# Stepwise mutation of a nanobody against a Shimia sugar isomerase

The target was TDP-4-oxo-6-deoxy-alpha-D-glucose-3,4-oxoisomerase from an unclassified Shimia, or possibly one domain of it.

Target sequence: MHIFQGAVADLPEGVRFLEYDKIADARGSLIPFDMDKLPFLPQRLFLVEGAQGGSRRGQHAHRTAQQLFCCVSGRVGIQVRNGAQSTRFDLVPDGVVALIEAGTWSAQTYRSKKDRLLVLSSERYSKDSYLD

The site spanned strands and loops that mixed hydrophobic and charged side chains, and the binder was a 122-residue nanobody (VHH).

Starting design: QVQLVESGGGSVQAGGSLRLSCAASGSTGRIFLMGWYRQAPGKQRELVAAIIGEKTTLYADFVKGRFTISRDNAKNTVYLQMNSLKPEDTAVYYCKAIVVLSRGTSETQDYWGQGTQVTVSS

Predicted complex (target, then binder):
């Protein structure tokens, strides 16, 4: 696992990238997410599937929760903002994942039902966790 | 040790296009990020676009779809296709690479190219 450190200074504060190994052979590929290699102990995970014709989700920040965004199918567009900076990137199922720190606004864009994002959260669901 | 060589800069009229290239050479480890930054006179250096891993692409919002970053992994080369250029895109464009040193997840090294001038006339 490799943590991307050098580009963080030029991105909105509160976004980090991690890379997990993709192991490929004649049977296909495997991306292992060992629990002791995660940046926090997950309390919740969920899978988001896009809508036919596209959809957009998130559009908020969490007060205290960290989230790890992992694309498992297709290509999921992510926008992040912190202060005056706004950056966009696409995640694909290649082992690169985005850690969204607490307080960082993010949004996800799905272009079709092929786009799927696995999200790990440091906290259980709560309506009171959102900032706007 | 990694060396980055940029090419493809130059002068164009507003609305024109340029394609920048950056080739990484030397030894070695794994390149985690390759990308482009720019600096106009009197301004701070700013991110333009980057590729992280193989296919994760990242763009500053001011690009607004005008630029496309791509990578040829076989050549350790990154390209920036710049379309619909504006006079405010005038800057020195710098290639950046972040290389993972093979000791755990915390050891990386930044490398910068020497820069290539892009000038966009009205």
């Amino acid at each position: 696992m490799h943590i991307f450190q050098g580009a963080v200074a030029d991105l909105p504060e509160g976004v980090r990238f991690l890379e997990y190994d993709k192991i490929a052979d004649a049977r296909g590929s495997l991306i292992p997410f060992d629990m002791d290699k995660l940046p926090f102990l997950p309390q919740r995970l969920f899978l988001v599937e896009g809508a036919q014709g596209g959809s957009r989700r998130g559009q908020h920040a969490h007060r205290t929760a960290q989230q790890l965004f992992c694309c498992v199918s297709g290509r999921v567009g992510i926008q992040v903002r912190n202060g005056a900076q706004s950056t966009r990137f696409d995640l694909v199922p290649d082992g690169v994942v985005a850690l969204i720190e607490a307080g960082t606004w993010s949004a996800q864009t799905y272009r079709s039902k092929k786009d799927r994002l696995l999200v790990l959260s440091s906290e259980r669901y709560s309506k009171d966790s959102y900032l706007d | 040790q990694v060396q980055l060589v940029e090419s493809g800069g130059g002068s164009v009229q507003a609305g024109g296009s340029l394609r920048l290239s950056c080739a990484a050479s030397g030894s070695t480890g794994r390149i985690f990020l390759m990308g482009w930054y720019r600096q106009a006179p009197g301004k701070q250096r700013e991110l333009v676009a980057a590729i992280i891993g193989e296919k994760t692409t990242l763009y500053a919002d001011f690009v607004k779809g005008r630029f496309t970053i791509s990578r040829d992994n076989a050549k350790n080369t990154v390209y920036l296709q710049m379309n619909s250029l504006k006079p405010e895109d005038t800057a020195v464009y710098y290639c950046k690479a972040i290389v993972v040193l093979s000791r755990g997840t915390s050891e990386t090294q930044d490398y910068w190219g020497q820069g290539t001038q892009v000038t966009v006339s009205s």

All structures and binding effects described here were computed, not measured. Residues are numbered sequentially along each chain, without an antibody numbering scheme.

In the starting model, binder CDR2 lay across target L11, F17, F89 and V96, and formed backbone hydrogen bonds with the target strand carrying R88 and D90. CDR1 met target H2, F4 and E19, while the framework reached target D10, S86 and R88. Each step mutated the best design so far and was compared with it.

## 1. T105S

Binder T105, in CDR3, only grazed target I3. With T105S, predicted affinity stayed about level, and the starting design was retained. The serine made no lasting contact, suggesting that the threonine methyl had contributed little.

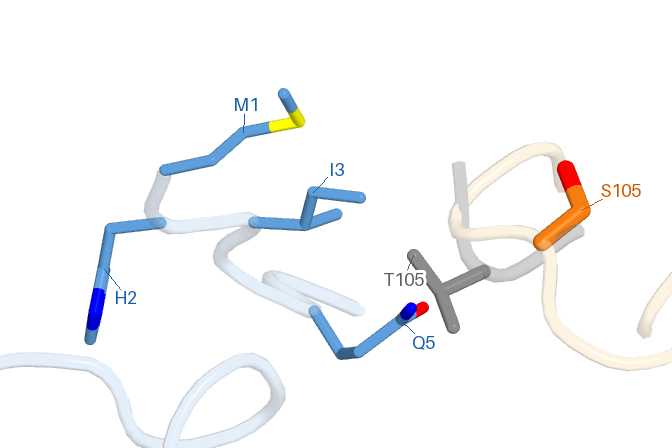
T105S near target M1, H2, I3 and Q5, with the old side chain in gray, the new one in orange and target residues in blue. Dashes in these pictures mark polar contacts in a single prediction; the text counts only contacts that most of the models share.

## 2. D110E

Binder D110, also in CDR3, had no persistent contact with the target. The binder with D110E was predicted to be comparable to the start and was not kept. The longer acidic side chain still found no partner.

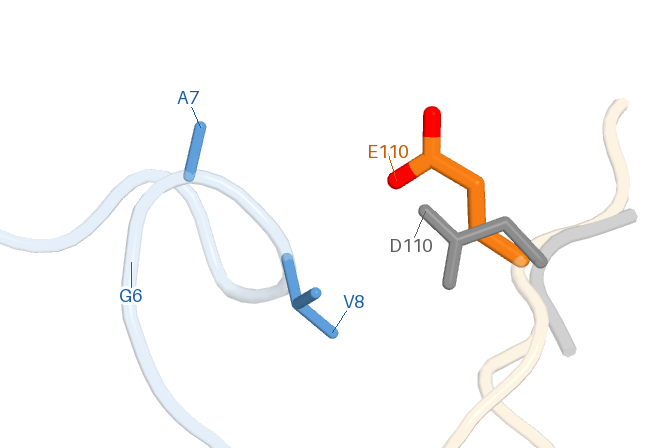
D110E with target G6, A7 and V8.

## 3. I52T/E54D

In binder CDR2, I52 rested against target F17 and V96, and E54 brushed target D94. Together, the I52T/E54D mutations loosened predicted binding and were dropped. T52 only skimmed target V96, D54 made no stable contact, and binder T56 also lost its packing against V96. Reduced hydrophobic coverage was a plausible cause, although neither mutation was tested alone.

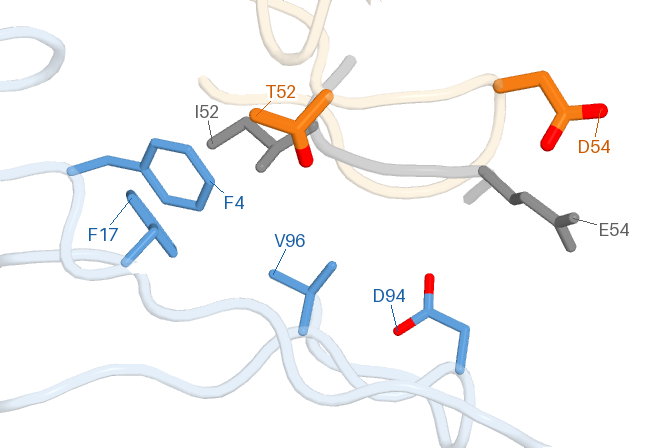
I52T/E54D with target F4, F17, D94 and V96.

## 4. T105I

T105I placed a larger, nonpolar side chain where binder T105 had grazed target I3. The computed verdict was neutral for binding, and threonine stayed. I105 did not engage the target. Elsewhere, binder F32 and S106 gained contact with target A7 and F4, respectively, while binder D61 lost a hydrogen bond to target S86, changes that may have offset one another.

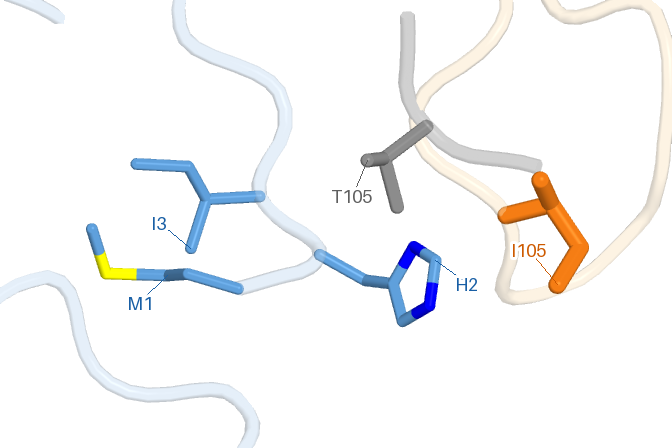
T105I with target M1, H2 and I3.

## 5. V100L

Binder V100, in CDR3, had no regular partner on the target. The V100L variant roughly kept its predicted affinity and was not adopted. Leucine found no partner either, and a new contact between binder F32 and target V8 brought no evident benefit.

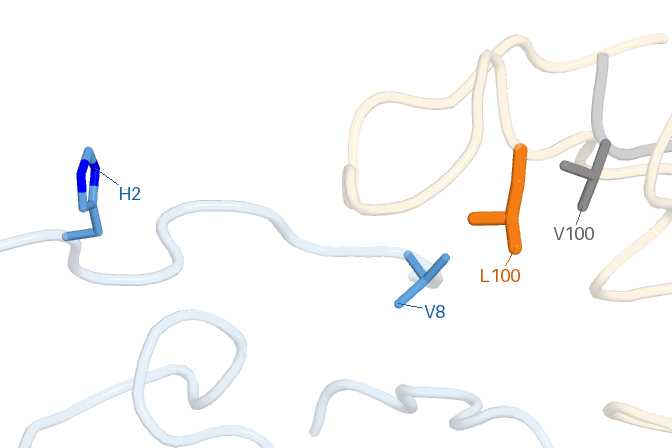
V100L with target H2 and V8.

## 6. I52R

I52R introduced a long, charged side chain where binder I52 lay against target F17 and V96. Predicted affinity fell sharply, and the mutation was rejected. The complex could not be modelled reliably, so no new contacts could be assigned. Burying a charge against this hydrophobic patch was probably costly.

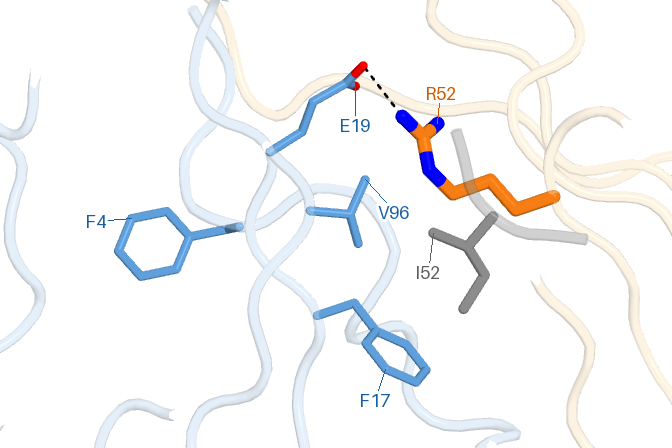
I52R with target F4, F17, E19 and V96.

## 7. R30A

Binder R30, in CDR1, formed a salt bridge with target E19 and lay against target H2, to which it also hydrogen-bonded. The binder with R30A was predicted to be on a par with the best design so far, which remained unchanged. Alanine lost these interactions, suggesting that they had offered little net gain, as is common for polar contacts that compete with water.

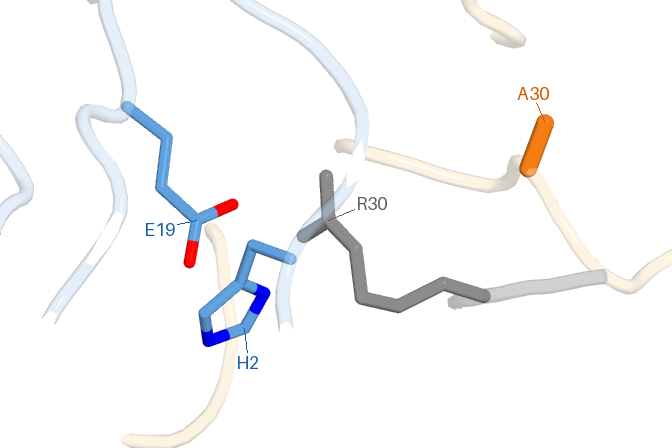
R30A with target H2 and E19.

## 8. E54H

Binder E54, in CDR2, made marginal contact with target D94. Introduced into the starting design, E54H preserved modelled binding and was set aside. Histidine touched D94 just as lightly, so any repulsion between the two acids had probably been minor.

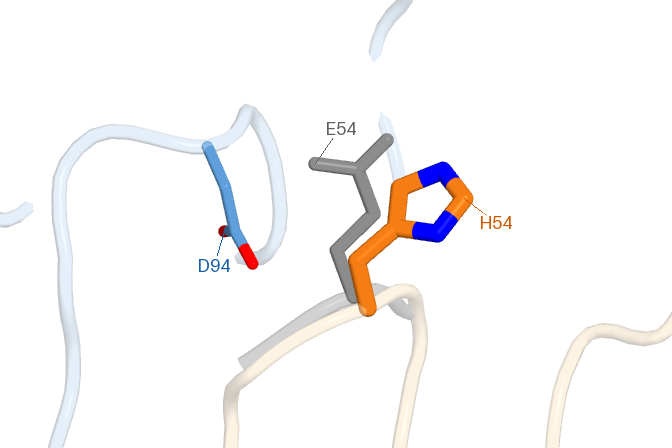
E54H with target D94.

## 9. T56V

Binder T56, in CDR2, sat against target V96, and T56V exchanged its hydroxyl for a methyl group. The change was computed to stabilize binding and was carried forward. V56 kept the contact with target V96 and added one with target L91. A side chain of nearly the same shape but without the polar group probably suited these nonpolar neighbors better.

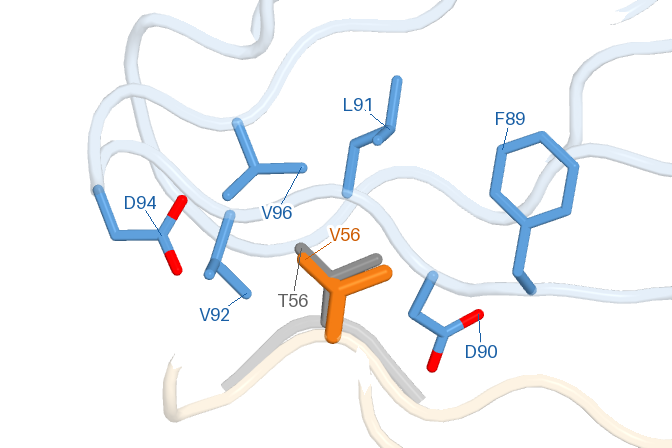
T56V with target F89, D90, L91, V92, D94 and V96.

## 10. F32L/I98F

In the T56V design, binder F32 in CDR1 contacted target F4, F17 and E19, and binder I98 in CDR3 contacted target F4. The F32L/I98F variant lost predicted affinity and was discarded. L32 retained only target E19, F98 met target V8 instead of F4, and binder V100 lost contact with target H2. A new salt bridge from binder R103 to target D21 did not compensate. Uncovering the two target phenylalanines may have caused the loss, but the mutations' separate effects were unresolved.

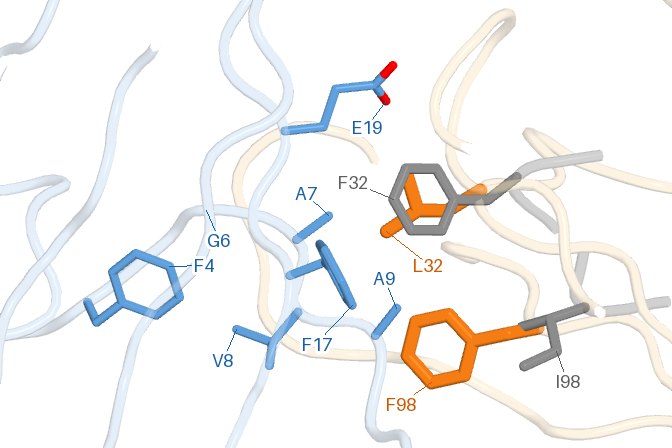
F32L/I98F with target residues including F4, V8, F17 and E19.

## 11. G53V/G104D

Binder G53, in CDR2, lightly touched target E19 and V96, whereas binder G104, in CDR3, had no consistent contact. With G53V/G104D, predicted affinity rose, and both mutations were carried forward.

V53 settled against target E19 and V96, D104 remained unengaged, and the binder shifted on the target. Binder K55 gained a salt bridge to target E19 and a hydrogen bond to the backbone of target D94. Binder F32 traded target E19 for G6, while binder I98 and V100 lost target F4 and H2, respectively. The added packing and the lysine's new interactions could explain the gain, although neither mutation could be credited alone.

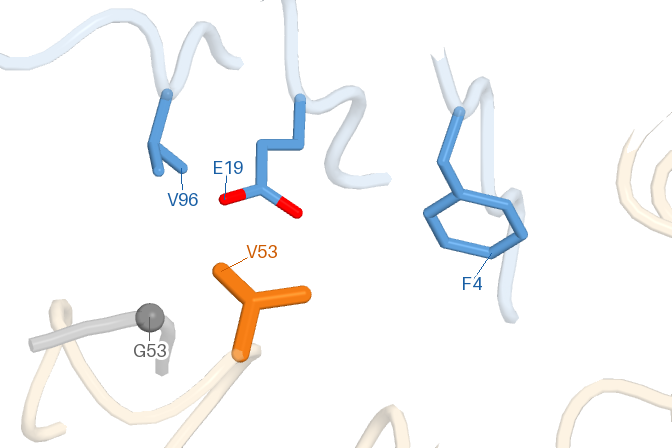
G53V with target F4, E19 and V96.

## 12. R30I/K55Y

Binder R30 and K55 both formed salt bridges with target E19. K55, in CDR2, also lay against target D94 and V96 and hydrogen-bonded to the D94 backbone. The binder with R30I/K55Y was predicted to be far weaker than the best design so far and was rejected. I30 made no lasting contact, Y55 merely rested against target D94, and binder D61 lost its packing with target R88. Removing both positive charges beside E19 was a likely cause. R30 had been dispensable in step 7, but that result preceded the shift in pose.

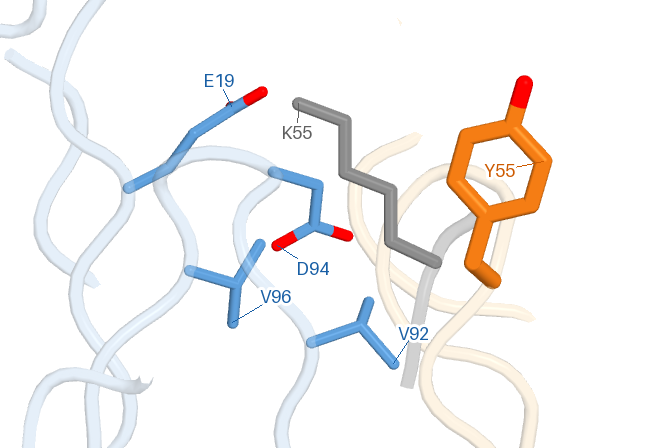
K55Y with target E19, V92, D94 and V96.

## 13. V53N

Binder V53 was nestled against target E19 and V96. Built into the best design so far, V53N weakened predicted binding, so valine stayed. Asparagine formed a hydrogen bond with target E19 but gave up the packing against both residues. Nonpolar bulk therefore appeared to be worth more here than an added polar bond.

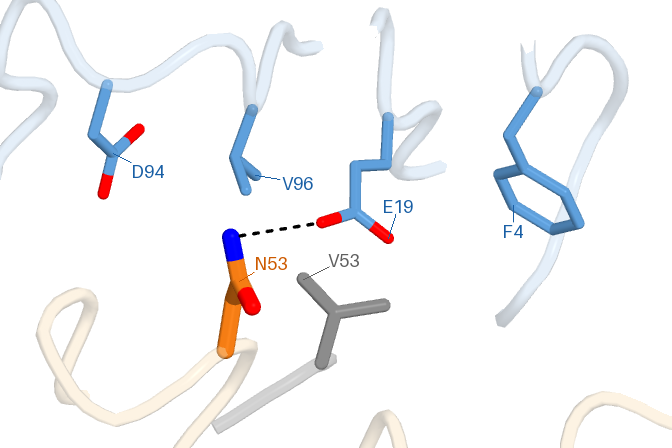
V53N with target F4, E19, D94 and V96.

## 14. I98V

Binder I98 now lay against target V8, and I98V shortened it by one carbon. The change was computed to be neutral for binding and was not retained. Valine no longer reached the target consistently, which suggested that the V8 contact had added little.

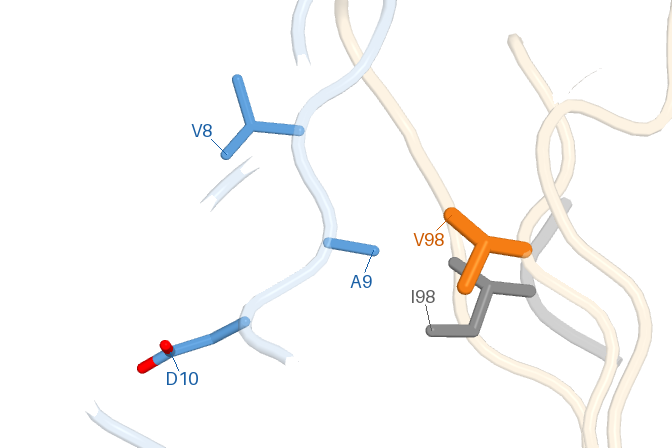
I98V with target V8, A9 and D10.

## 15. K55R

Binder K55 paired with target E19, hydrogen-bonded to the backbone of target D94, and leaned on target D94 and V96. The K55R variant kept about the same predicted affinity, and lysine remained. Arginine formed salt bridges with both E19 and D94 and still lay against D94, but lost the backbone hydrogen bond and the V96 contact. Either positive side chain seemed to suit this acidic pair.

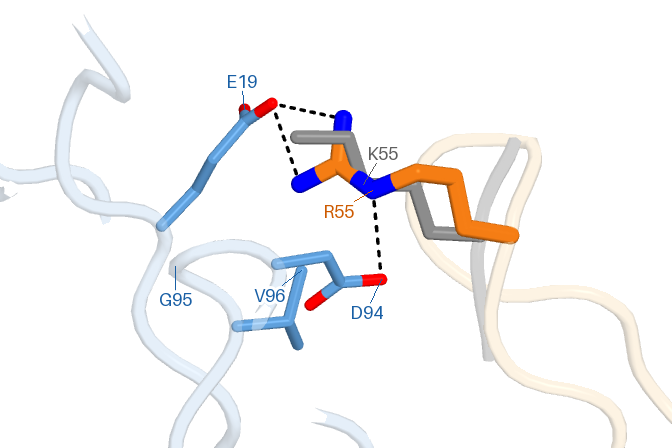
K55R with target E19, D94, G95 and V96.

## 16. L58A

Binder L58, in CDR2, was in contact with target L11, F17, T87 and F89. With L58A, predicted affinity went up, and the mutation was carried forward. Alanine only brushed target L11, T87, R88 and F89. Binder framework residue L47 gained contact with target T87, while binder K55 lost its packing against target D94. The contacts did not readily explain the gain, although the smaller side chain may have relieved crowding.

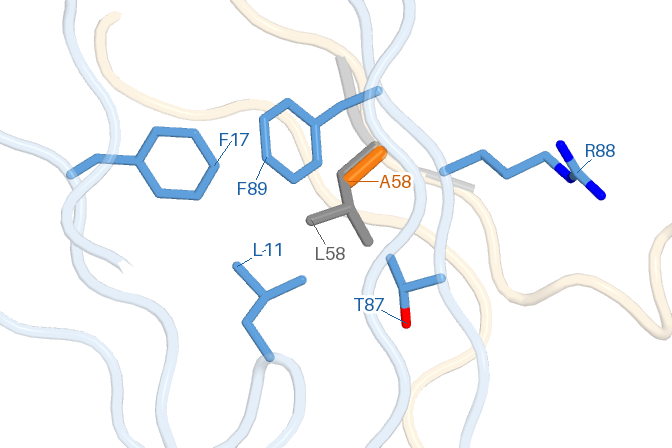
L58A with target L11, F17, T87, R88 and F89.

## 17. S106K

Binder S106, in CDR3, skimmed target F4 and Q5. The binder with S106K was comparable in predicted affinity to the best design so far and was not kept. Lysine made no persistent contact, consistent with a position on the fringe of the interface.

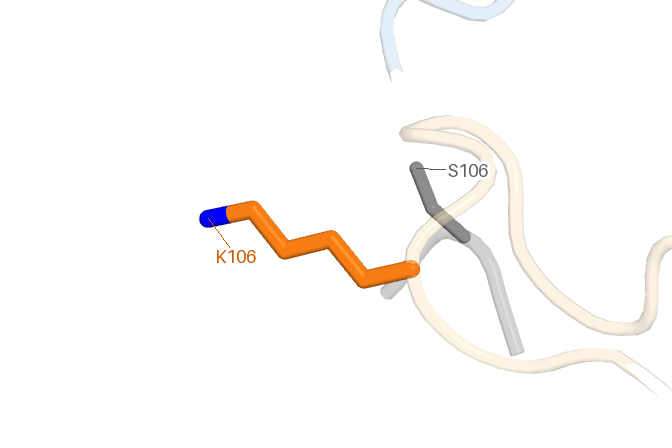
S106K with the old binder laid onto the new pose and no target residue near enough to be drawn.

## 18. K55E/T57E

Binder K55 still engaged target E19, the D94 backbone and V96, while binder T57, also in CDR2, lightly touched target R88, F89 and D90. Introduced together, K55E/T57E loosened modelled binding and were dropped. E55 lost the lysine's interactions and placed a negative charge close to target D94, whereas E57 kept the same marginal contacts. Charge reversal at position 55 was the likelier explanation, though it was not tested alone.

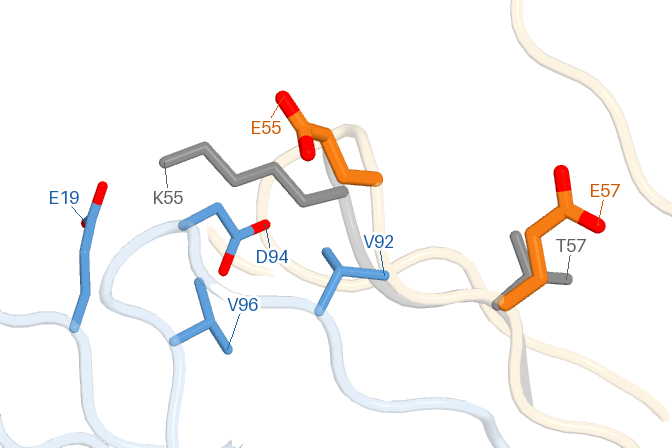
K55E/T57E with target E19, V92, D94 and V96.

## Final design and target preferences

The best design overall carried G53V/T56V/L58A/G104D. It was predicted to bind far better than the start, and its interface was modelled with confidence.

Final design: QVQLVESGGGSVQAGGSLRLSCAASGSTGRIFLMGWYRQAPGKQRELVAAIIVEKVTAYADFVKGRFTISRDNAKNTVYLQMNSLKPEDTAVYYCKAIVVLSRDTSETQDYWGQGTQVTVSS

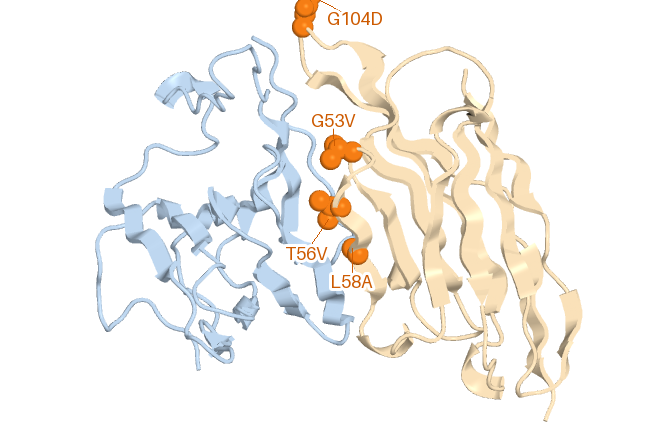
The final complex, with the target in pale blue, the binder in pale orange and side chains that differ from the start as orange spheres.

The predictions favored a binder that covered the target's hydrophobic L11, F17, F89 and V96 with branched, nonpolar CDR2 side chains, here I52, V53 and V56. Nearby, binder position 58 did better with alanine than with leucine, so more bulk was not always preferred. At binder position 55, the models favored a positive side chain, lysine or arginine, facing target E19 and D94.

Around this core, the binder's aromatic F32 covered target F4, G6, V8 and F17. Binder Y59 and D61 formed backbone hydrogen bonds with target R88 and S86, respectively, and salt bridges joined binder D61 to target R88 and binder K96 to target D10. None of these binder residues was mutated alone, so their individual value remained an inference. Single mutations at binder positions 30, 54, 98, 100, 105, 106 and 110 made little predicted difference.

The predictions argued against polar or charged side chains at binder positions 52 and 53, and preferred valine to threonine at 56. Less directly, since the evidence came from paired mutations, they also argued against shrinking binder F32 and against removing or reversing the positive charge at binder position 55.